# Nanobody recognition of a lipocalin-like protein from Tenacibaculum

A surface that mixes carboxylates with hydrocarbon poses a chemical problem: nonpolar groups gain from being covered, while charged groups resist losing their water. The site considered here, on a lipocalin-like domain-containing protein from Tenacibaculum, had this character, with glutamates and aspartates set among isoleucines, leucines and phenylalanines. The binder was a 118-residue nanobody. All structures were modelled, and all binding outcomes were predicted from them rather than measured.

Target sequence: MKKLVLALFLGLLTFTVKAQEVETILTSGKWFIESIQEKGEEPELASNKTDEWLVFSKDGKVEENHFGDSKTFSWTYDKSKKMIKLSGDETIFHRVIEISESKLIIELVEDLENSDDNLMITYIK

Starting nanobody: QVQLQESGGGLVQPGGSLRLSCAASGFTFSKYRMSWVRQAPGEGREWVSSISWKDGRAYYADSVKGRFTIARDNVKNTLYLLMDSLKSDDTAVYYCARVRGLIIYLSWGQGTQVTVSS

Numbering runs sequentially along each chain and follows no antibody scheme. Residues belong to the nanobody unless assigned to the target. Each step was made from, and compared with, the parent sequence, meaning the best design up to that point.

Step 1. Per the model, Arg100Tyr + Tyr105Phe probably impaired recognition of the target. In CDR3, Arg100 had formed a salt bridge with target Glu110 and a hydrogen bond to the backbone of target Asp117, while Tyr105 lay against target Glu52 and His66. The variant could not be placed reliably. Losing the cation was a plausible cause, although the hydroxyl at 105 went with it.

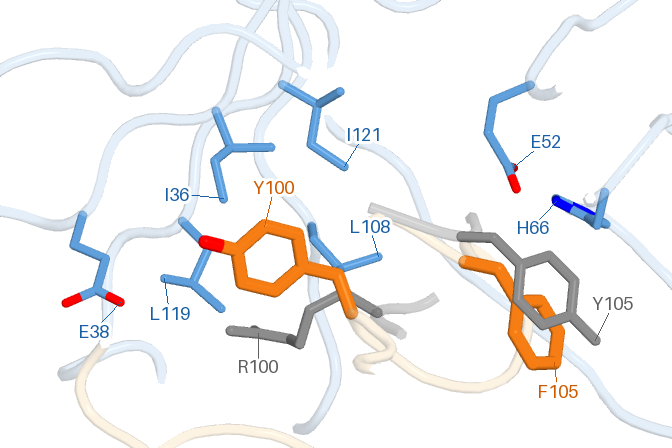
Arg100Tyr + Tyr105Phe, with old side chains in gray, new ones in orange, and target residues including Glu52, His66, Leu108 and Leu119 in blue. The close-ups each come from a single predicted structure, whose polar contacts are dashed; the description keeps to bonds found in a majority of the models.

Step 2. The Tyr32Leu + Tyr105Asn variant was predicted to bind worse and was dropped. Tyr32, in CDR1, had rested against target Glu38 and hydrogen-bonded to it. A leucine side chain cannot make that bond, and asparagine at 105 offers target His66 less surface than a ring does. No dependable complex emerged to show which loss mattered.

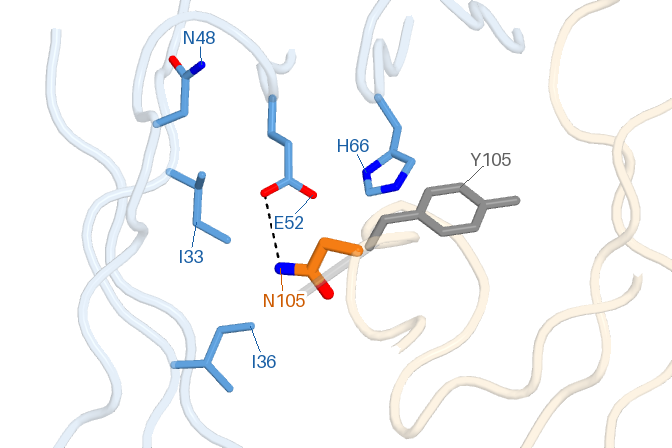
Tyr105Asn beside target Ile36, Asn48, Glu52 and His66.

Step 3. Relative to the parent sequence, Trp53His + Leu102Glu seemed to leave predicted complex formation unaffected. Position 53, in CDR2, gave up its contacts with target Glu110 and Asp117. In CDR3, Glu102 kept the leucine's packing against target Phe73 and Ile92 and paired with target Lys71, but came close to the like charges of target Asp89 and Glu90. Gains and losses may have cancelled, and neither change was retained.

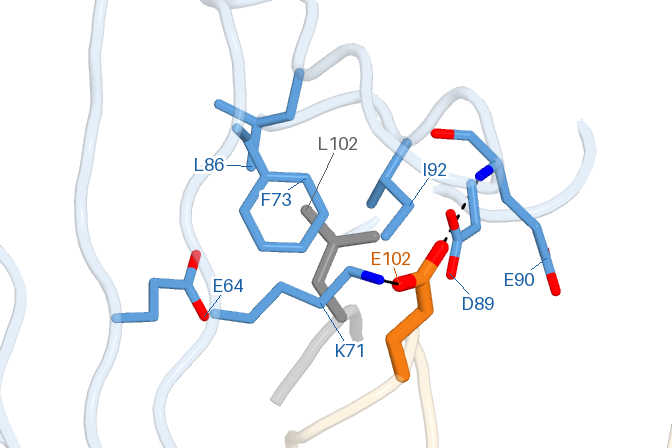
Leu102Glu among target Lys71, Phe73, Asp89, Glu90 and Ile92.

Step 4. For Arg100Lys + Leu102Glu, predicted affinity showed no real departure from the parent sequence, which stayed in place. Lys100 touched target Leu119 but lacked the arginine's salt bridge to target Glu110. Glu102 lost the leucine's packing and sat near the like charge of target Glu90. These contacts suggested a loss and did not explain the even result.

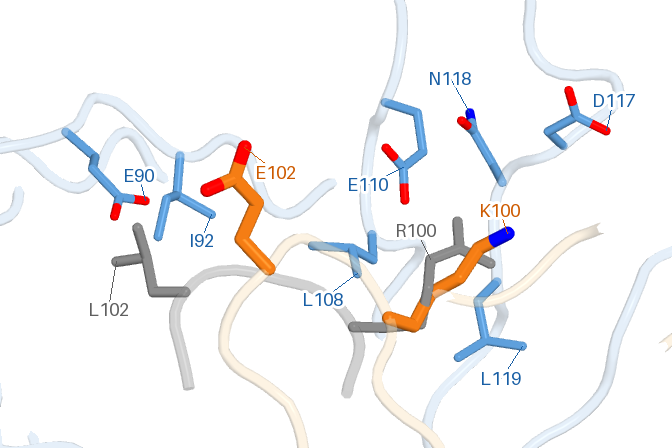
Arg100Lys + Leu102Glu with target Glu90, Glu110, Asp117 and Leu119.

Step 5. The computed verdict on Leu102Tyr was probably no real difference in affinity. Like the leucine, the tyrosine lay against target Phe73 and Ile92, suggesting that this patch accepted either aliphatic or aromatic carbon. The nanobody shifted, gaining a salt bridge from Arg98 to target Glu38 and losing that from Lys31 to target Asp117. The change was not carried forward.

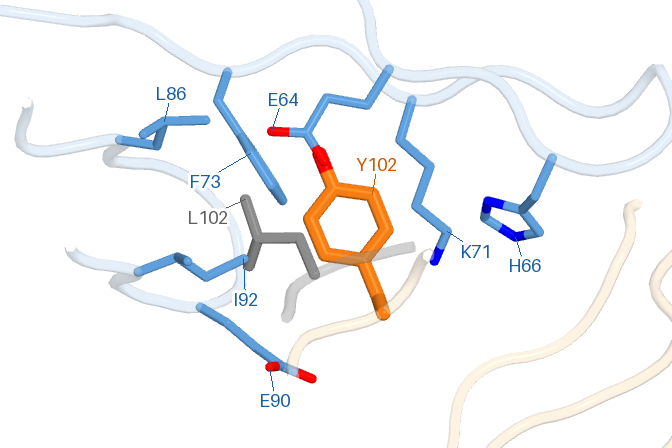
Leu102Tyr beside target Phe73, Leu86, Glu90 and Ile92.

Step 6. According to the model, Arg100Tyr + Ser107Met probably impaired recognition. Ser107, in CDR3, had only grazed target Glu44 and Ser47, whereas Arg100 had combined its salt bridge with packing against target Leu108 and Leu119. As in step 1, no reliable binding geometry was found. The shared tyrosine was the likelier cause, though it was never tested alone.

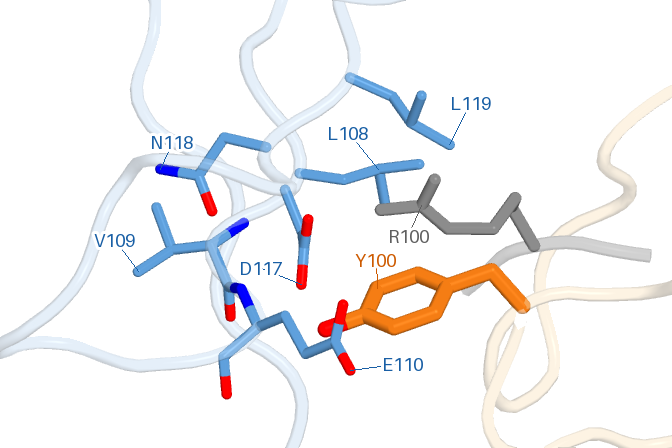
Arg100Tyr beside target Leu108, Glu110, Asp117 and Leu119.

Step 7. The Arg100Lys + Ile103Gly variant was predicted to bind better and became the parent sequence. Lys100 preserved the bonds to target Glu110 and the target Asp117 backbone. Ile103, in CDR3, had leaned on target Glu64 and His66; glycine instead hydrogen-bonded to that histidine through its backbone. The nanobody shifted, bringing Ile104 onto target Ile36 and Leu119 and Arg98 to target Glu38, which Tyr32 released. Removing bulk may have let the loop reseat, but neither change was isolated.

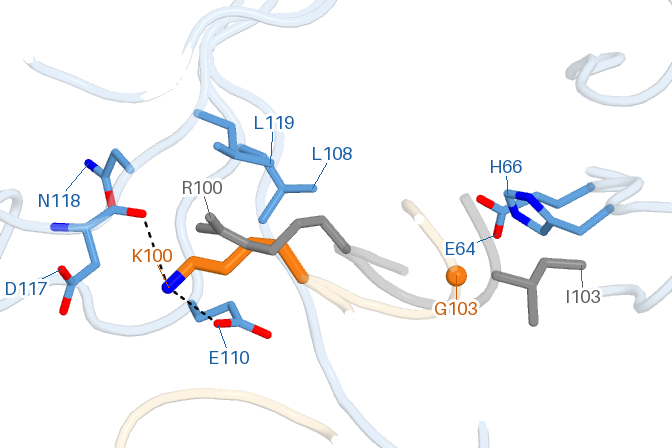
Arg100Lys + Ile103Gly with target Glu64, His66, Glu110 and Asp117.

Step 8. Relative to the new parent sequence, Tyr32Lys + Gly101Ile seemed to disfavor complex formation strongly in the model, which found no trustworthy placement. Tyr32 had by then been marginal to the interface, while Gly101, in CDR3, had hydrogen-bonded through its backbone to target Glu110. A branched side chain there may have prevented so close an approach.

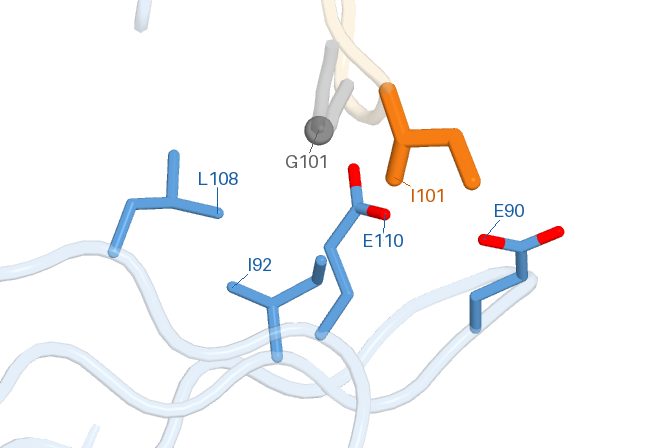
Gly101Ile among target Glu90, Ile92, Leu108 and Glu110.

Step 9. For Ile104Tyr + Tyr105Trp, predicted affinity declined from that of the parent sequence. Ile104, in CDR3, had occupied a nonpolar patch on the target's strands, formed by Ile36, Leu119 and Ile121. Tyrosine reached farther and hydrogen-bonded to target His94 and Tyr123, while Trp105 covered target His66 as well as Phe67. Lys100, however, lost its bond to the backbone of target Asp117. The larger rings may have strained the loop, but the added contacts did not explain the decline.

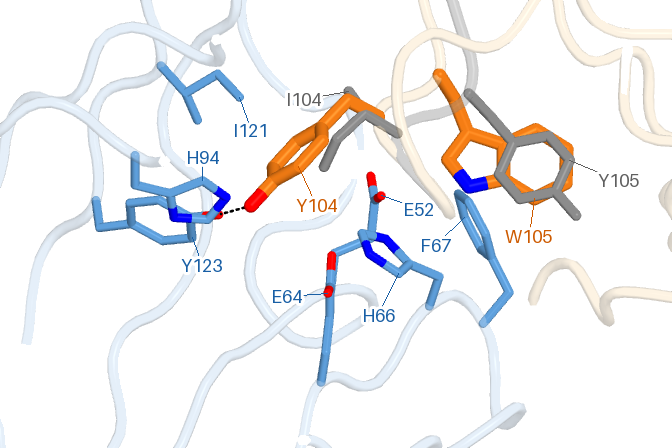
Ile104Tyr + Tyr105Trp with target His66, Phe67, His94, Ile121 and Tyr123.

Step 10. The computed verdict on Tyr59Asn + Lys100Leu was probably a large loss in affinity. Tyr59, in CDR2, had lain against target Asp89, and Lys100 had paired with target Glu110. The variant had no well-defined binding mode. Leucine can mimic lysine's hydrocarbon stem but not its charge, so the result agreed with steps 1 and 6 in suggesting a need for a cation.

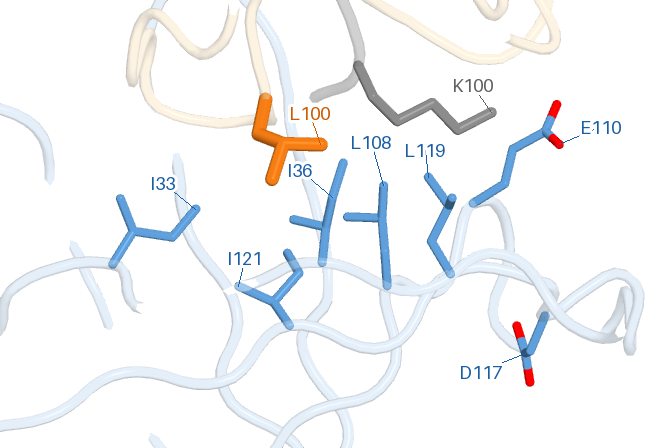
Lys100Leu beside target Leu108, Glu110, Asp117 and Leu119.

Step 11. Per the model, Ile104Glu probably impaired recognition severely, and no credible complex was obtained. As the only change, it bore the responsibility. Replacing the isoleucine that lay against target Ile36, Leu119 and Ile121 presumably required a carboxylate to shed its water without finding a compensating charge.

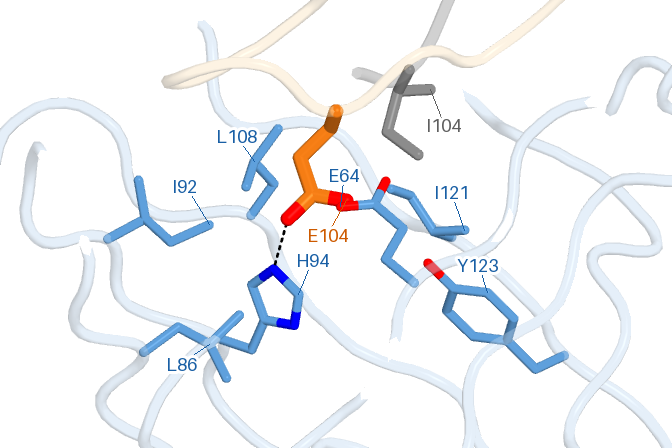
Ile104Glu with target Ile92, His94, Leu108, Ile121 and Tyr123.

Step 12. The Tyr32His variant showed neither gain nor loss in predicted binding and was set aside. The tyrosine had only brushed target Glu38 and Asp117, and histidine made no lasting contact. After the shift in step 7, this CDR1 position apparently contributed little.

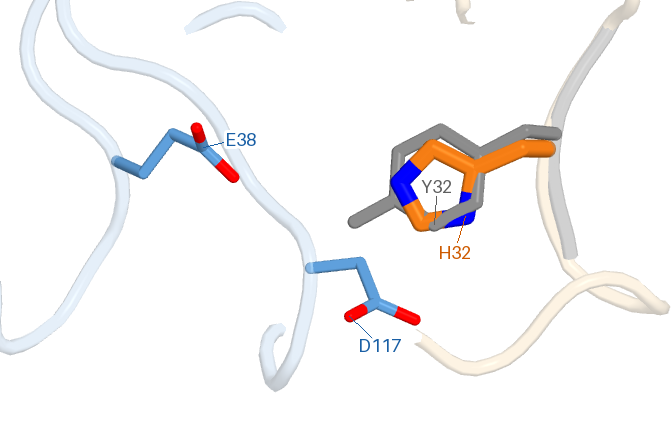
Tyr32His with target Glu38 and Asp117.

Step 13. Relative to the parent sequence, Ser52Thr + Leu102Tyr seemed to favor complex formation in the model, and both changes were carried forward. Position 52, in CDR2, merely grazed target Glu90 before and after. Tyr102 kept the packing against target Phe73, Glu90 and Ile92 and added hydrogen bonds to the backbone of target Gly88 and Glu90. Arg33 and Tyr59 also gained bonds to target Asp89. The same tyrosine had been neutral in step 5, so the gain may have depended on the reseated loop or on Thr52.

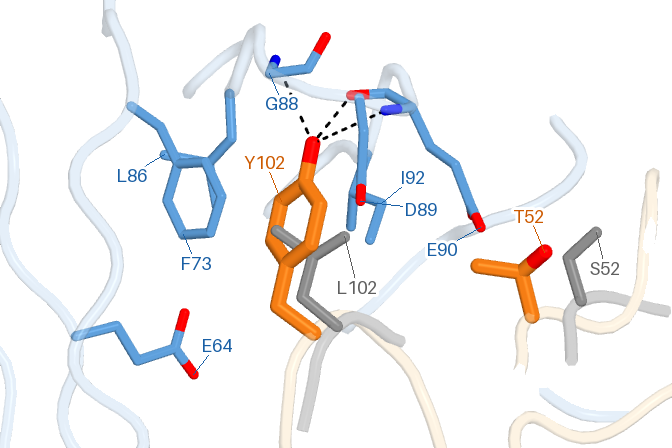
Ser52Thr + Leu102Tyr with target Phe73, Gly88, Asp89, Glu90 and Ile92.

Step 14. For Ile104Pro, predicted affinity improved greatly, and the variant became the parent sequence. Proline retained the contacts with target Ile36, Leu119 and Ile121 and added target Ile33. Its neighbor Tyr105 gained packing and a backbone hydrogen bond with target Glu52. The gain came despite the loss of salt bridges from Arg33 to target Asp89 and Glu90. Proline's compact nonpolar ring restricts the backbone, and it may have held CDR3 in a shape suited to the patch.

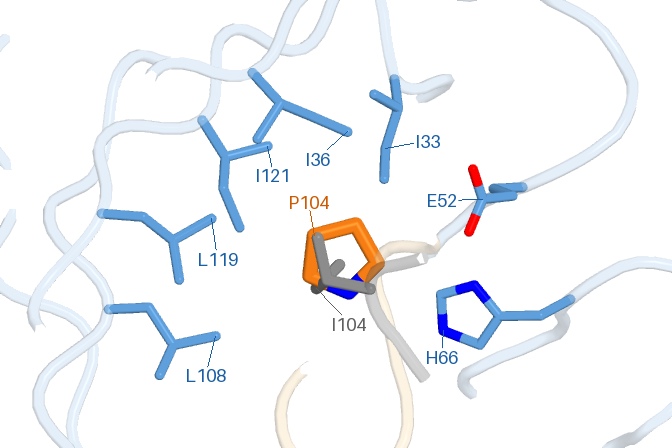
Ile104Pro among target Ile33, Ile36, Glu52, Leu119 and Ile121.

Step 15. The computed verdict on Tyr59Asp + Tyr105Ile was probably no real difference, and the parent sequence stood. Position 59 lost only a glancing contact with target Asp89. Ile105 covered less of the target than tyrosine had, but kept the backbone bond to target Glu52 and the packing against target Phe67. The ring thus appeared dispensable, although a new salt bridge from Arg57 to target Asp89 may have offset a cost.

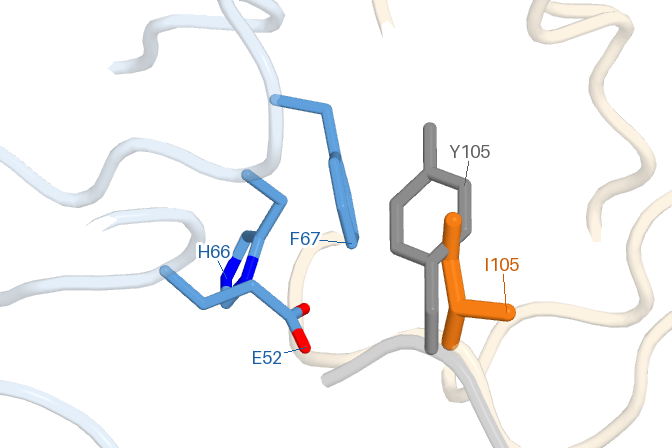
Tyr105Ile beside target Glu52, His66 and Phe67.

Step 16. According to the model, Lys100Arg + Tyr102Leu probably impaired recognition severely. Both changes restored starting residues. Arg100 still paired with target Glu110 but lacked the lysine's bond to the target Asp117 backbone. Tyr102 had by then rested on target Lys71 and Phe73, whereas leucine lay among target Leu54, Glu64, Phe73 and Leu86. The nanobody moved, and Pro104 lost touch with target Leu119. A pair that had served the original loop apparently fitted the remodelled one poorly.

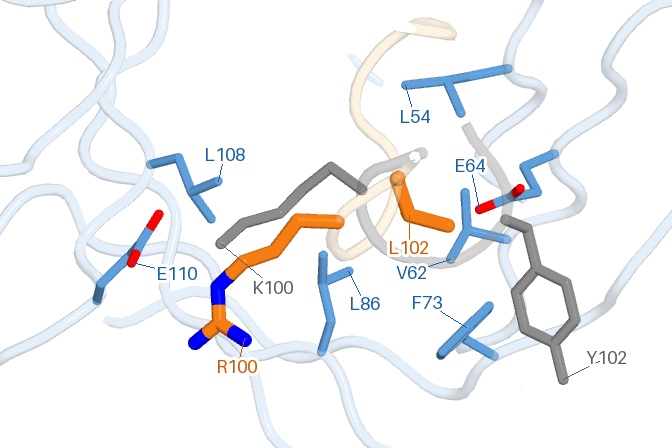
Lys100Arg + Tyr102Leu, with the old binder superimposed on the new pose, near target Leu54, Phe73, Leu86 and Glu110.

Step 17. The Arg98Thr + Leu106Phe variant was predicted to bind far worse and was dropped. Both positions lay in CDR3. Threonine lost the arginine's salt bridge to target Glu38, while Phe106 added target Ile36 to the leucine's contacts with target Glu38 and Leu119. As the nanobody shifted, Lys100 parted from target Glu110 and Lys54 from target Glu90, breaking their salt bridges. Extra nonpolar contact seemingly could not replace the ion pairs, whichever change caused the movement.

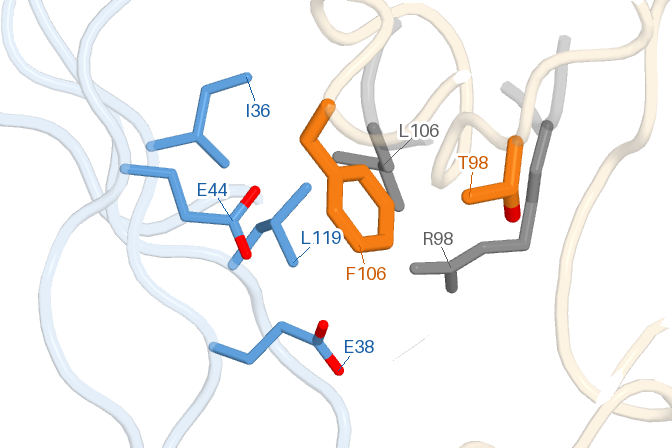
Arg98Thr + Leu106Phe with target Ile36, Glu38, Glu44 and Leu119.

Step 18. Relative to the parent sequence, Gly103Phe seemed to disfavor complex formation strongly in the model. Glycine had skimmed target Glu64, His66 and Leu108; the new ring lay against the largely polar target residues His66, Asp69 and Lys71. Tyr102 gained some packing, but Tyr105 lost its hold on target Glu52 and Lys54 its salt bridge to target Glu90. Consistent with step 7, bulk at 103 appeared to interfere with the seating of neighboring residues.

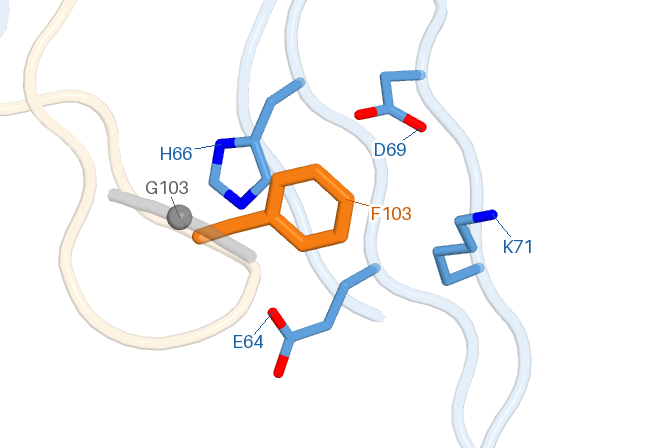
Gly103Phe beside target Glu64, His66, Asp69 and Lys71.

The best design overall was that of step 14, carrying Ser52Thr + Arg100Lys + Leu102Tyr + Ile103Gly + Ile104Pro. It was predicted to bind far better than the starting nanobody, and its interface was modelled with confidence.

Final nanobody: QVQLQESGGGLVQPGGSLRLSCAASGFTFSKYRMSWVRQAPGEGREWVSSITWKDGRAYYADSVKGRFTIARDNVKNTLYLLMDSLKSDDTAVYYCARVKGYGPYLSWGQGTQVTVSS

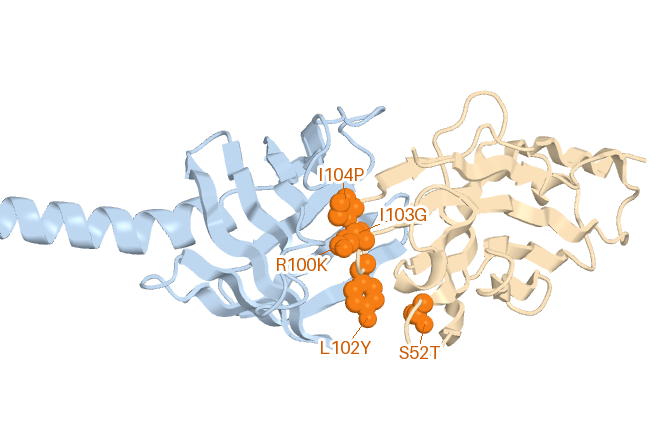
The whole final complex, with the target in pale blue, the binder in pale orange, and side chains that differ from the start as orange spheres.

The predictions favored an interface carried by CDR3, with a compact nonpolar center and cations facing the target's acids. Position 104 did best as proline, against target Ile33, Ile36, Leu119 and Ile121. Position 100 appeared to need a positive charge, supplied in the final loop by lysine at target Glu110, while Arg98 and Lys54 paired with target Glu38 and Glu90. Glycine suited 101 and 103, probably by allowing the backbone a close approach. Tyrosine at 102, on target Phe73, belonged to the best combination, though its advantage depended on context. Position 105 accepted tyrosine or isoleucine, each covering target Phe67 and bonding through its backbone to target Glu52. Leu106 lay against target Glu38 and Leu119, and framework residues Arg45, Trp47 and Trp108 gathered around target Phe67.

The predictions most clearly disfavored a carboxylate at 104 and a bulky ring at 103. Paired changes also argued, less directly, against an uncharged residue at 98 or 100, a branched side chain at 101, and larger rings at 104 and 105 together. Added contact was favored only when the rest of the loop stayed well seated.